# Side-chain swaps in a nanobody against an Lrp/AsnC family transcriptional regulator

Target, an Lrp/AsnC family transcriptional regulator: MRLAYVLINCDIGKETAVLEELRRTQGVVEAHLLYGVYDVIAKVVGSSDEELRTIVVERIRRIPGVRHTLTMPVVE

Starting nanobody (VHH): EVQLVESGGGLVQPGGSLRLSCAASGFTFSLYAMSWVRQAPGKGLEWVAVISEGGELTDYVDSVKGRFTISRDNAKKSLYLQMNSLRAEDTAVYYCARIVVDLRYGPRPIFDVRGQGTLVTVSS

The predicted pose of the binder on its target:
Amino acid sequence: MRLAYVLINCDIGKETAVLEELRRTQGVVEAHLLYGVYDVIAKVVGSSDEELRTIVVERIRRIPGVRHTLTMPVVE
Amino acid sequence: EVQLVESGGGLVQPGGSLRLSCAASGFTFSLYAMSWVRQAPGKGLEWVAVISEGGELTDYVDSVKGRFTISRDNAKKSLYLQMNSLRAEDTAVYYCARIVVDLRYGPRPIFDVRGQGTLVTVSS
Repeated sequence: MRLAYVLINCDIGKETAVLEELRRTQGVVEAHLLYGVYDVIAKVVGSSDEELRTIVVERIRRIPGVRHTLTMPVVE
Repeated sequence: EVQLVESGGGLVQPGGSLRLSCAASGFTFSLYAMSWVRQAPGKGLEWVAVISEGGELTDYVDSVKGRFTISRDNAKKSLYLQMNSLRAEDTAVYYCARIVVDLRYGPRPIFDVRGQGTLVTVSS
């Protein structure tokens, strides 16, 4: 099992819609609004680093309103 | 084994330029946001710049904005720092780092430094 935290920056006014869609995205196990530079944080689970990358690139980044992501894999 | 190997440092006069490189191996480079950090003699680590895993987002410490450019090439598993208009206060050992979470220290970002760094000396 591989874990990552993904920081997400959203188009203005899309934060809640992105949050709701993240919670319906396969591989995303938690998502929360943030106060600060980033708008949302997501906890992502996959079987491998390649699956984590697929979740971020092919699922999270495809959500309408997602501008940028920053992925921080868990090492311990 | 995770490896990060920095290169490109050297001695340069104020106002000069250097390009640092970081060769990565032993992990899925394209999954990781990456950073440059530096350590001036006798000081602690200072964050310099960050780049997202796809290269879309960059940010810099205020003291280097407009002078330094972080970039990456995921096909070559390489991270770069273009440093222009160098100043004496930029003198430091520069390290590349993965941005990771280590749950032993809570769910917060940390800089995962693995290499020996590359020395940049800006002599006035």

The site centred on the target strand running through Leu70, Thr71, Met72 and Pro73, and on the loop that follows it. The nanobody formed backbone hydrogen bonds with this stretch through Ala33 in CDR1 and Val101 in CDR3. CDR1 also covered a target helix bearing Asp49, Leu52 and Arg53, while CDR2 faced target Arg61 and His68. Residues are numbered sequentially along each chain, not by an antibody scheme.

All structures and binding effects described here were predicted by computation, and none was measured. Each mutant was compared with the parent sequence, meaning the best design up to that point.

## 1. Leu31Met

Leu31Met, in CDR1, was predicted to be tolerated without benefit, so the parent sequence was kept. Leucine had spanned target Asp49, Leu52 and Arg53 on the helix and Thr71 and Pro73 on the strand. Methionine held only the helix contacts, which suggests that a similarly sized hydrophobic residue could serve without reaching the strand.

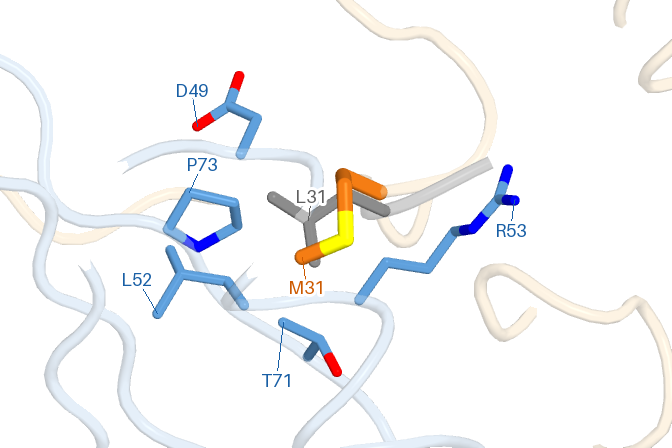
Leu31Met beside target Asp49, Leu52, Arg53, Thr71 and Pro73, with the old side chain gray, the new one orange and target residues blue. Dashes in these pictures mark polar contacts in a single prediction; a bond that most other predictions lack is treated as absent in the text.

## 2. Glu53Leu

The CDR2 mutant Glu53Leu ranked about level with the parent sequence and was not retained. Glutamate had formed a salt bridge with target Arg61, hydrogen-bonded to Thr69 and Thr71, and touched Leu70. Leucine merely rested against Thr71, and binder Leu31, Leu57 and Arg104 also lost contacts. Glutamate's polar bonds therefore seemed to bring little net gain, perhaps because fitting a long, charged side chain here carried a cost.

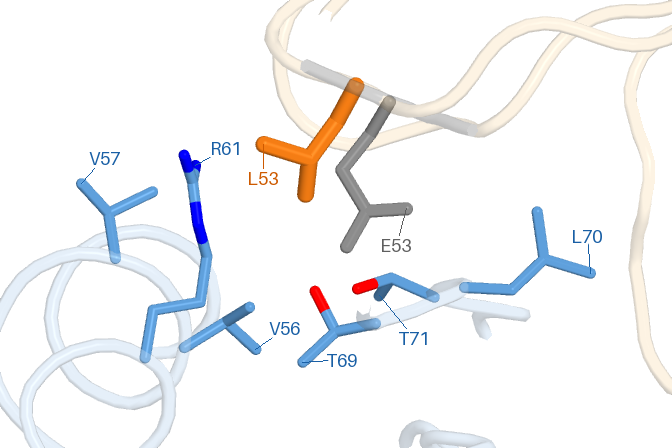
Glu53Leu with target Arg61, Thr69, Leu70 and Thr71.

## 3. Val101Trp

Val101Trp, in CDR3, was predicted to destabilize the complex and was dropped. Valine had nestled among target Tyr5, Met72 and Val74 while its backbone bonded to Pro73 and Val75. The mutant could not be placed reliably on the target. A plausible inference is that the indole ring was too large for a position held so close by backbone pairing.

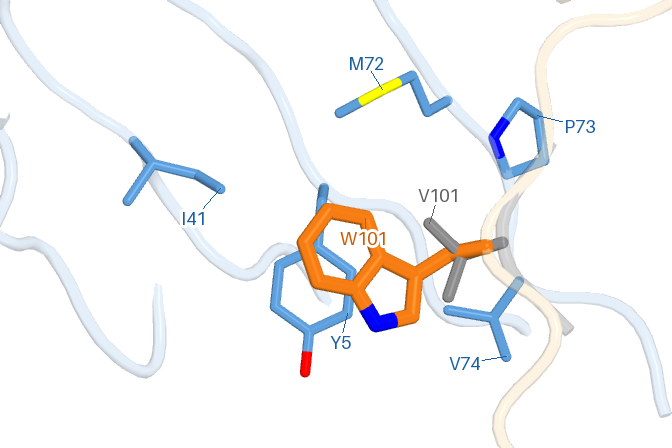
Val101Trp with target Tyr5, Ile41, Met72, Pro73 and Val74.

## 4. Glu53Trp

With Glu53Trp, the design ranked far lower, and the parent sequence stood. The swap removed the carboxylate that had engaged target Arg61, Thr69 and Thr71, and no dependable binding geometry emerged. Since leucine had removed the same group without penalty, the bulk of tryptophan was a likelier cause than the lost charge.

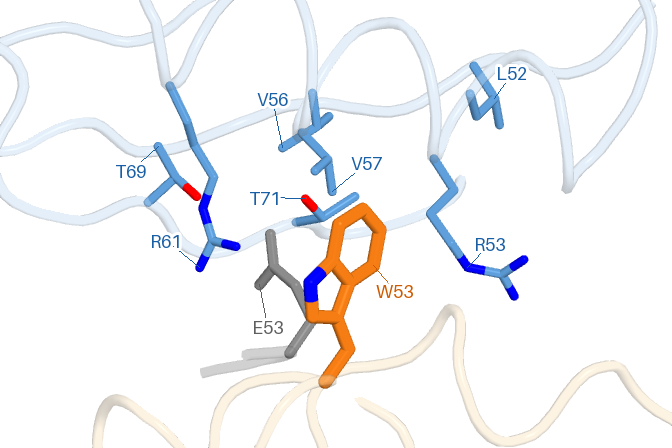
Glu53Trp amid target Val56, Val57, Arg61, Thr69 and Thr71.

## 5. Arg104Ser

Arg104Ser left the ranking essentially unchanged and was not carried forward. This CDR3 arginine had lain against target Glu76, whereas serine made no persistent contact with the target. Despite their opposite charges, arginine and glutamate had not formed a salt bridge in the model, and their contact appeared dispensable.

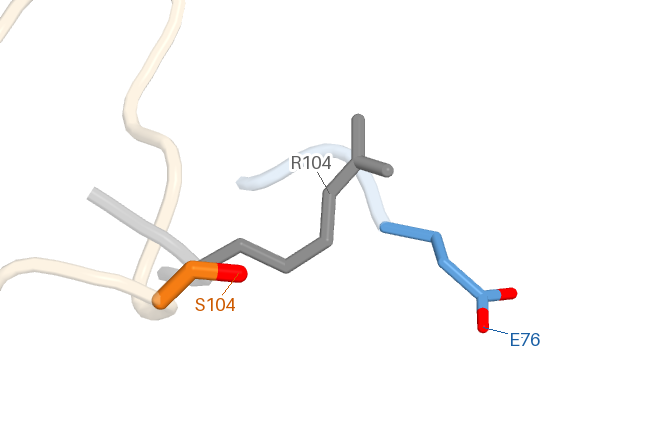
Arg104Ser next to target Glu76.

## 6. Glu53Asp

Glu53Asp was predicted to stabilize the complex greatly, and this mutant became the parent sequence. Aspartate preserved the salt bridge to target Arg61 and the hydrogen bonds to the side chain and backbone of Thr71. It gave up contact with Thr69 and Leu70, while neighbouring binder Ser52 settled against Leu70. Being one methylene shorter, aspartate probably delivered the same charge with less crowding and less flexibility to lose on binding. That reading would also fit the neutral result for leucine and the poor one for tryptophan.

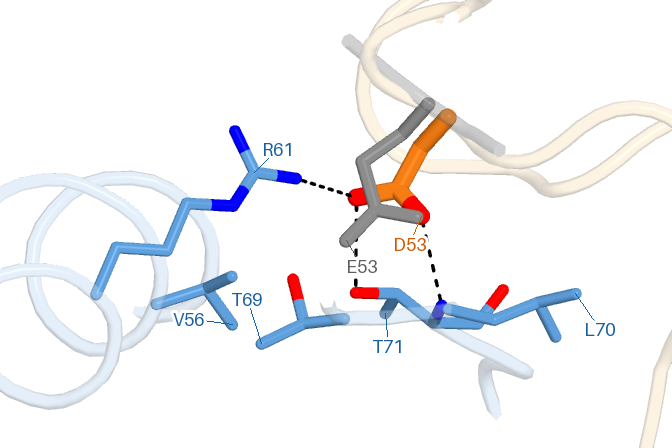
Glu53Asp with target Val56, Arg61, Thr69, Leu70 and Thr71.

## 7. Val100Tyr

The CDR3 swap Val100Tyr was predicted to be damaging and was discarded. Tyrosine touched target Val75, as valine had, but the surroundings shifted. Binder Tyr32, Val101 and Leu103 gained packing, while Tyr32 lost its hydrogen bond to target Arg2 and binder Glu56 parted from target His68. The aromatic ring may have displaced Tyr32, at a cost the added packing did not repay.

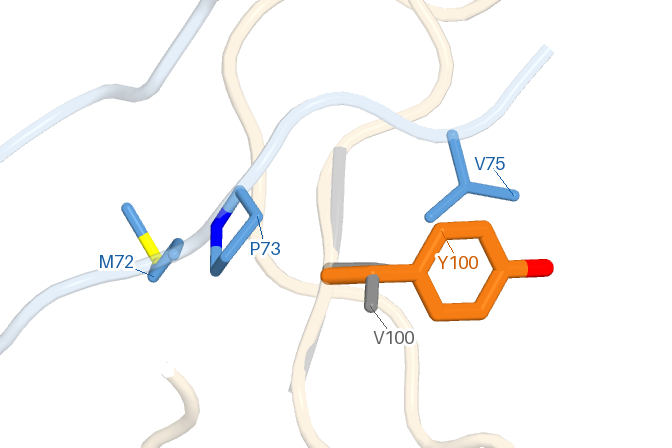
Val100Tyr alongside target Met72, Pro73 and Val75.

## 8. Val101Ile

Val101Ile ranked about the same as the parent sequence, so valine stayed. Isoleucine maintained the backbone bonds to target Pro73 and Val75 and the packing against Tyr5 and Val74. It also reached Met72, although binder Glu56 lost touch with target His68. The position apparently had room for an extra methylene, if not for tryptophan's rings.

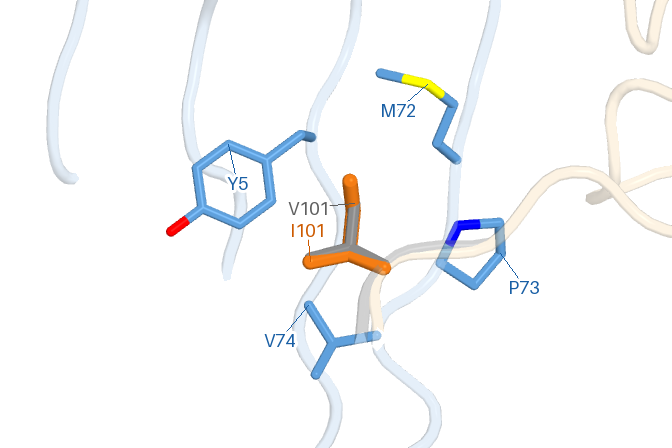
Val101Ile among target Tyr5, Met72, Pro73 and Val74.

## 9. Ile99Val/Pro109Val

The double CDR3 swap Ile99Val/Pro109Val was predicted to be advantageous, and both valines were carried forward. Each position contacted target Met72 before and after. Binder Val101 now joined them there, while binder Thr28 drew away from target Asp49. Trimming the isoleucine and lifting proline's backbone constraint may have let the loop fit more closely around the methionine, but neither swap was tested alone.

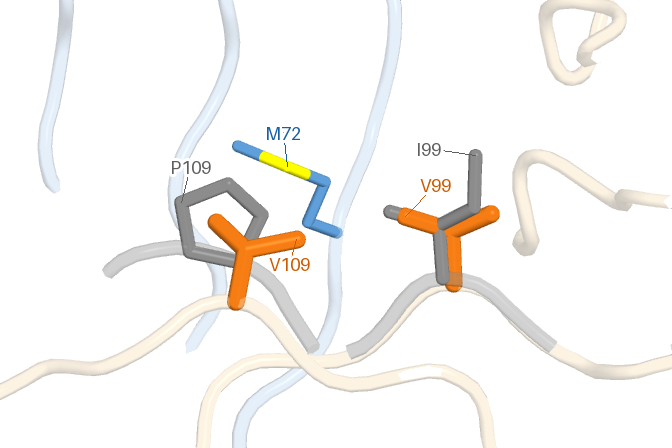
Ile99Val/Pro109Val around target Met72.

## 10. Asp53His

Asp53His was predicted to destabilize the complex severely, and aspartate was retained. The mutant yielded no trustworthy arrangement on the target. Histidine lacks the negative charge that had paired with target Arg61, and its ring would not readily copy aspartate's hydrogen bonds to Thr71. Together with the tryptophan result, this suggested a tight space that accepted rings poorly.

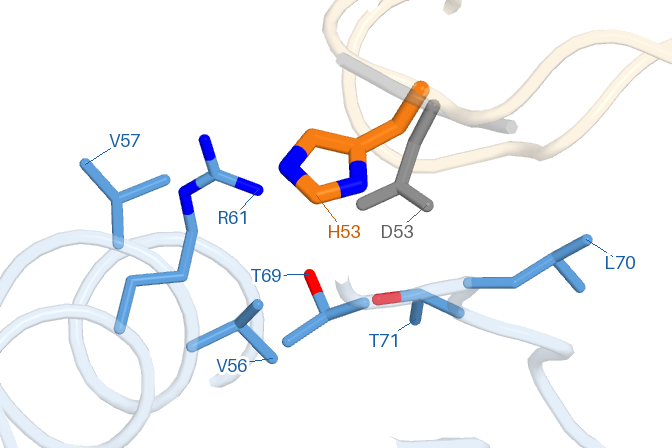
Asp53His with target Val56, Val57, Arg61 and Thr71.

## 11. Gly54Asp

Gly54Asp, in CDR2, was predicted to be neutral and was not adopted. Glycine had only grazed target Arg61, whereas aspartate lay against it and formed a salt bridge. Elsewhere, binder Pro107 met target Tyr5, and binder Glu56 lost its packing against His68. With Arg61 already paired to binder Asp53, another acid may have had little to add.

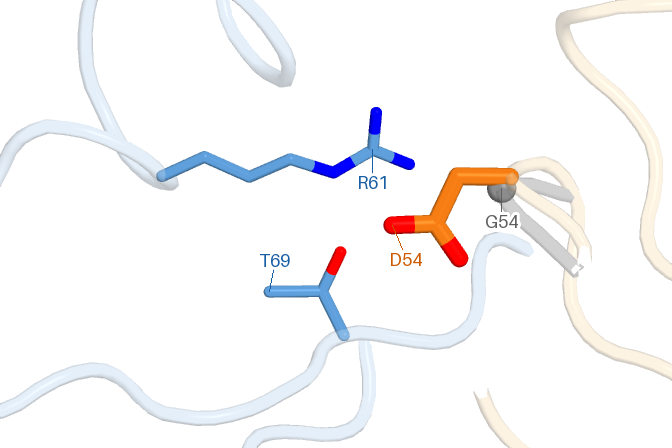
Gly54Asp near target Arg61 and Thr69.

## 12. Leu31Gly

The Leu31Gly mutant ranked far lower and was set aside. It lacked the side chain that had linked the target helix to Thr71 and Pro73, and its position on the target was uncertain. Given that methionine was tolerated, the loss of hydrophobic bulk probably mattered, although glycine may also have loosened CDR1.

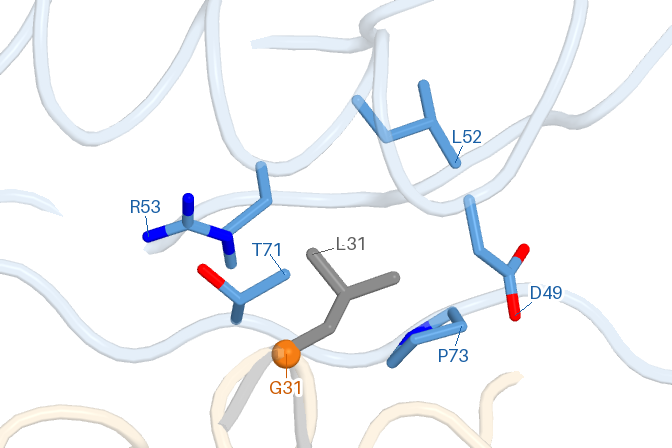
Leu31Gly laid onto the pose of the parent sequence, with target Asp49, Leu52, Arg53, Thr71 and Pro73.

## 13. Thr28Leu

Thr28Leu, in CDR1, ranked higher and entered the parent sequence. Threonine had made only glancing contact with Asp49, Glu50 and Arg53 on the target helix, but leucine packed against each of them. Charged residues also have nonpolar carbon stems, and the longer leucine probably benefited from covering these.

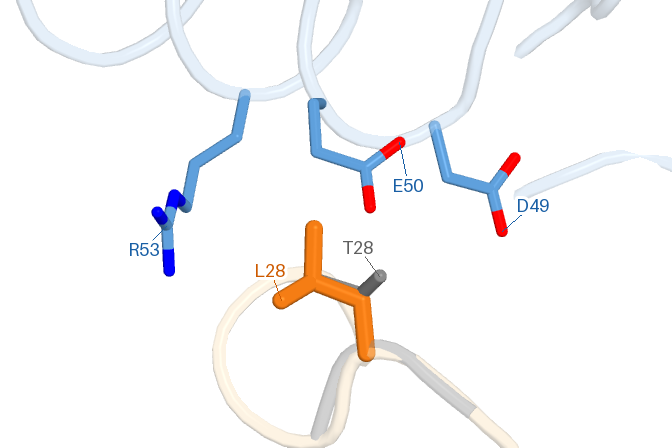
Thr28Leu facing target Asp49, Glu50 and Arg53.

## 14. Ala33Leu

Ala33Leu was predicted to be highly damaging, so alanine remained. This CDR1 residue had touched target Leu70 and formed a backbone hydrogen bond with Thr71. Leucine contacted both Leu70 and Met72, and binder Leu57 also reached Leu70, but the backbone bond disappeared. The larger side chain likely propped the main chains apart, a loss that extra hydrophobic contact could not offset.

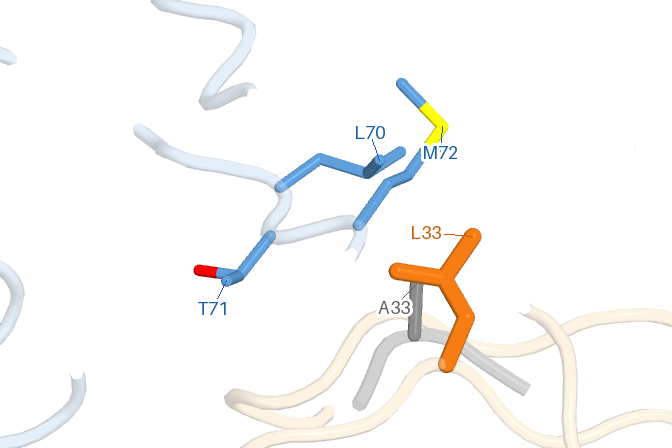
Ala33Leu beside target Leu70, Thr71 and Met72.

## 15. Leu28Arg/Asp102Tyr

Together, Leu28Arg/Asp102Tyr ranked far below the parent sequence, and neither swap was kept. Binder Arg28 preserved the helix contacts and added a salt bridge to target Glu50. In CDR3, Asp102 had scarcely reached target Val75, whereas Tyr102 lay against Glu76. Binder Leu103 gained packing and a backbone bond with Glu76, while binder Glu56 lost a hydrogen bond to target His68. These changes, mostly gains, did not explain the fall, and neither swap could be singled out.

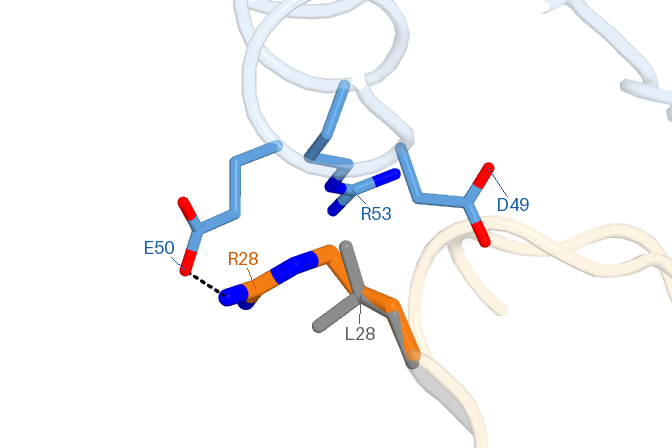
Leu28Arg with target Asp49, Glu50 and Arg53.

## 16. Leu57Asn/Val100Leu

Leu57Asn/Val100Leu was predicted to be tolerated but did not displace the parent sequence. In CDR2, asparagine traded leucine's packing against target Tyr38 and His68 for hydrogen bonds to Asn9 and Tyr38. In CDR3, Leu100 kept contact with target Val75 and extended to Pro73. Binder Leu103 and Ile110 also met target Tyr5 and Val75, respectively. The swaps may each have been neutral, or their effects may have cancelled.

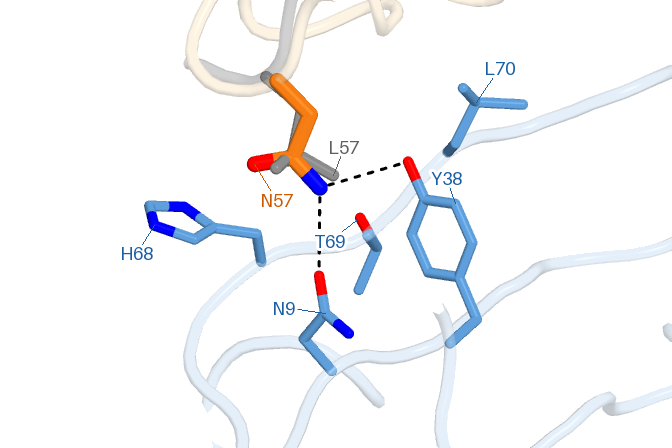
Leu57Asn with target Asn9, Tyr38 and His68.

## The best design and what the predictions favored

The best design carried Thr28Leu/Glu53Asp/Ile99Val/Pro109Val. It ranked far higher than the starting nanobody, and its interface was predicted with confidence.

Final sequence: EVQLVESGGGLVQPGGSLRLSCAASGFLFSLYAMSWVRQAPGKGLEWVAVISDGGELTDYVDSVKGRFTISRDNAKKSLYLQMNSLRAEDTAVYYCARVVVDLRYGPRVIFDVRGQGTLVTVSS

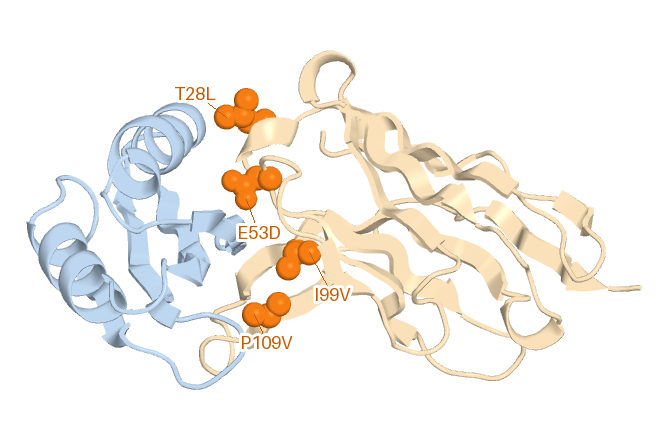
The final complex, with the target pale blue, the binder pale orange and the side chains that differ from the start as orange spheres.

The predictions favored close backbone pairing with the target, through binder Ala33 at Thr71 and binder Val101 at Pro73 and Val75. Compact side chains suited these positions: alanine at 33, and valine or isoleucine at 101. The largest predicted gain came from a short acid, aspartate, at binder position 53, where it linked target Arg61 and Thr71.

Around these anchors, aliphatic side chains fared best. Binder Leu28, with leucine or methionine at 31, covered the target helix, and valines at 99 and 109 were favored as a pair against target Met72. Serine at binder position 104, aspartate at 54 and the Asn57/Leu100 combination were accepted without advantage.

The predictions argued against large or ring-bearing replacements near the target strand, namely leucine at binder position 33, histidine or tryptophan at 53, tyrosine at 100 and tryptophan at 101. They also disfavored removing the side chain at 31 and combining Arg28 with Tyr102. Added contacts, even salt bridges, were a poor guide on their own, and the favored side chains were those that appeared to fit the available space while leaving the backbone hydrogen bonds intact.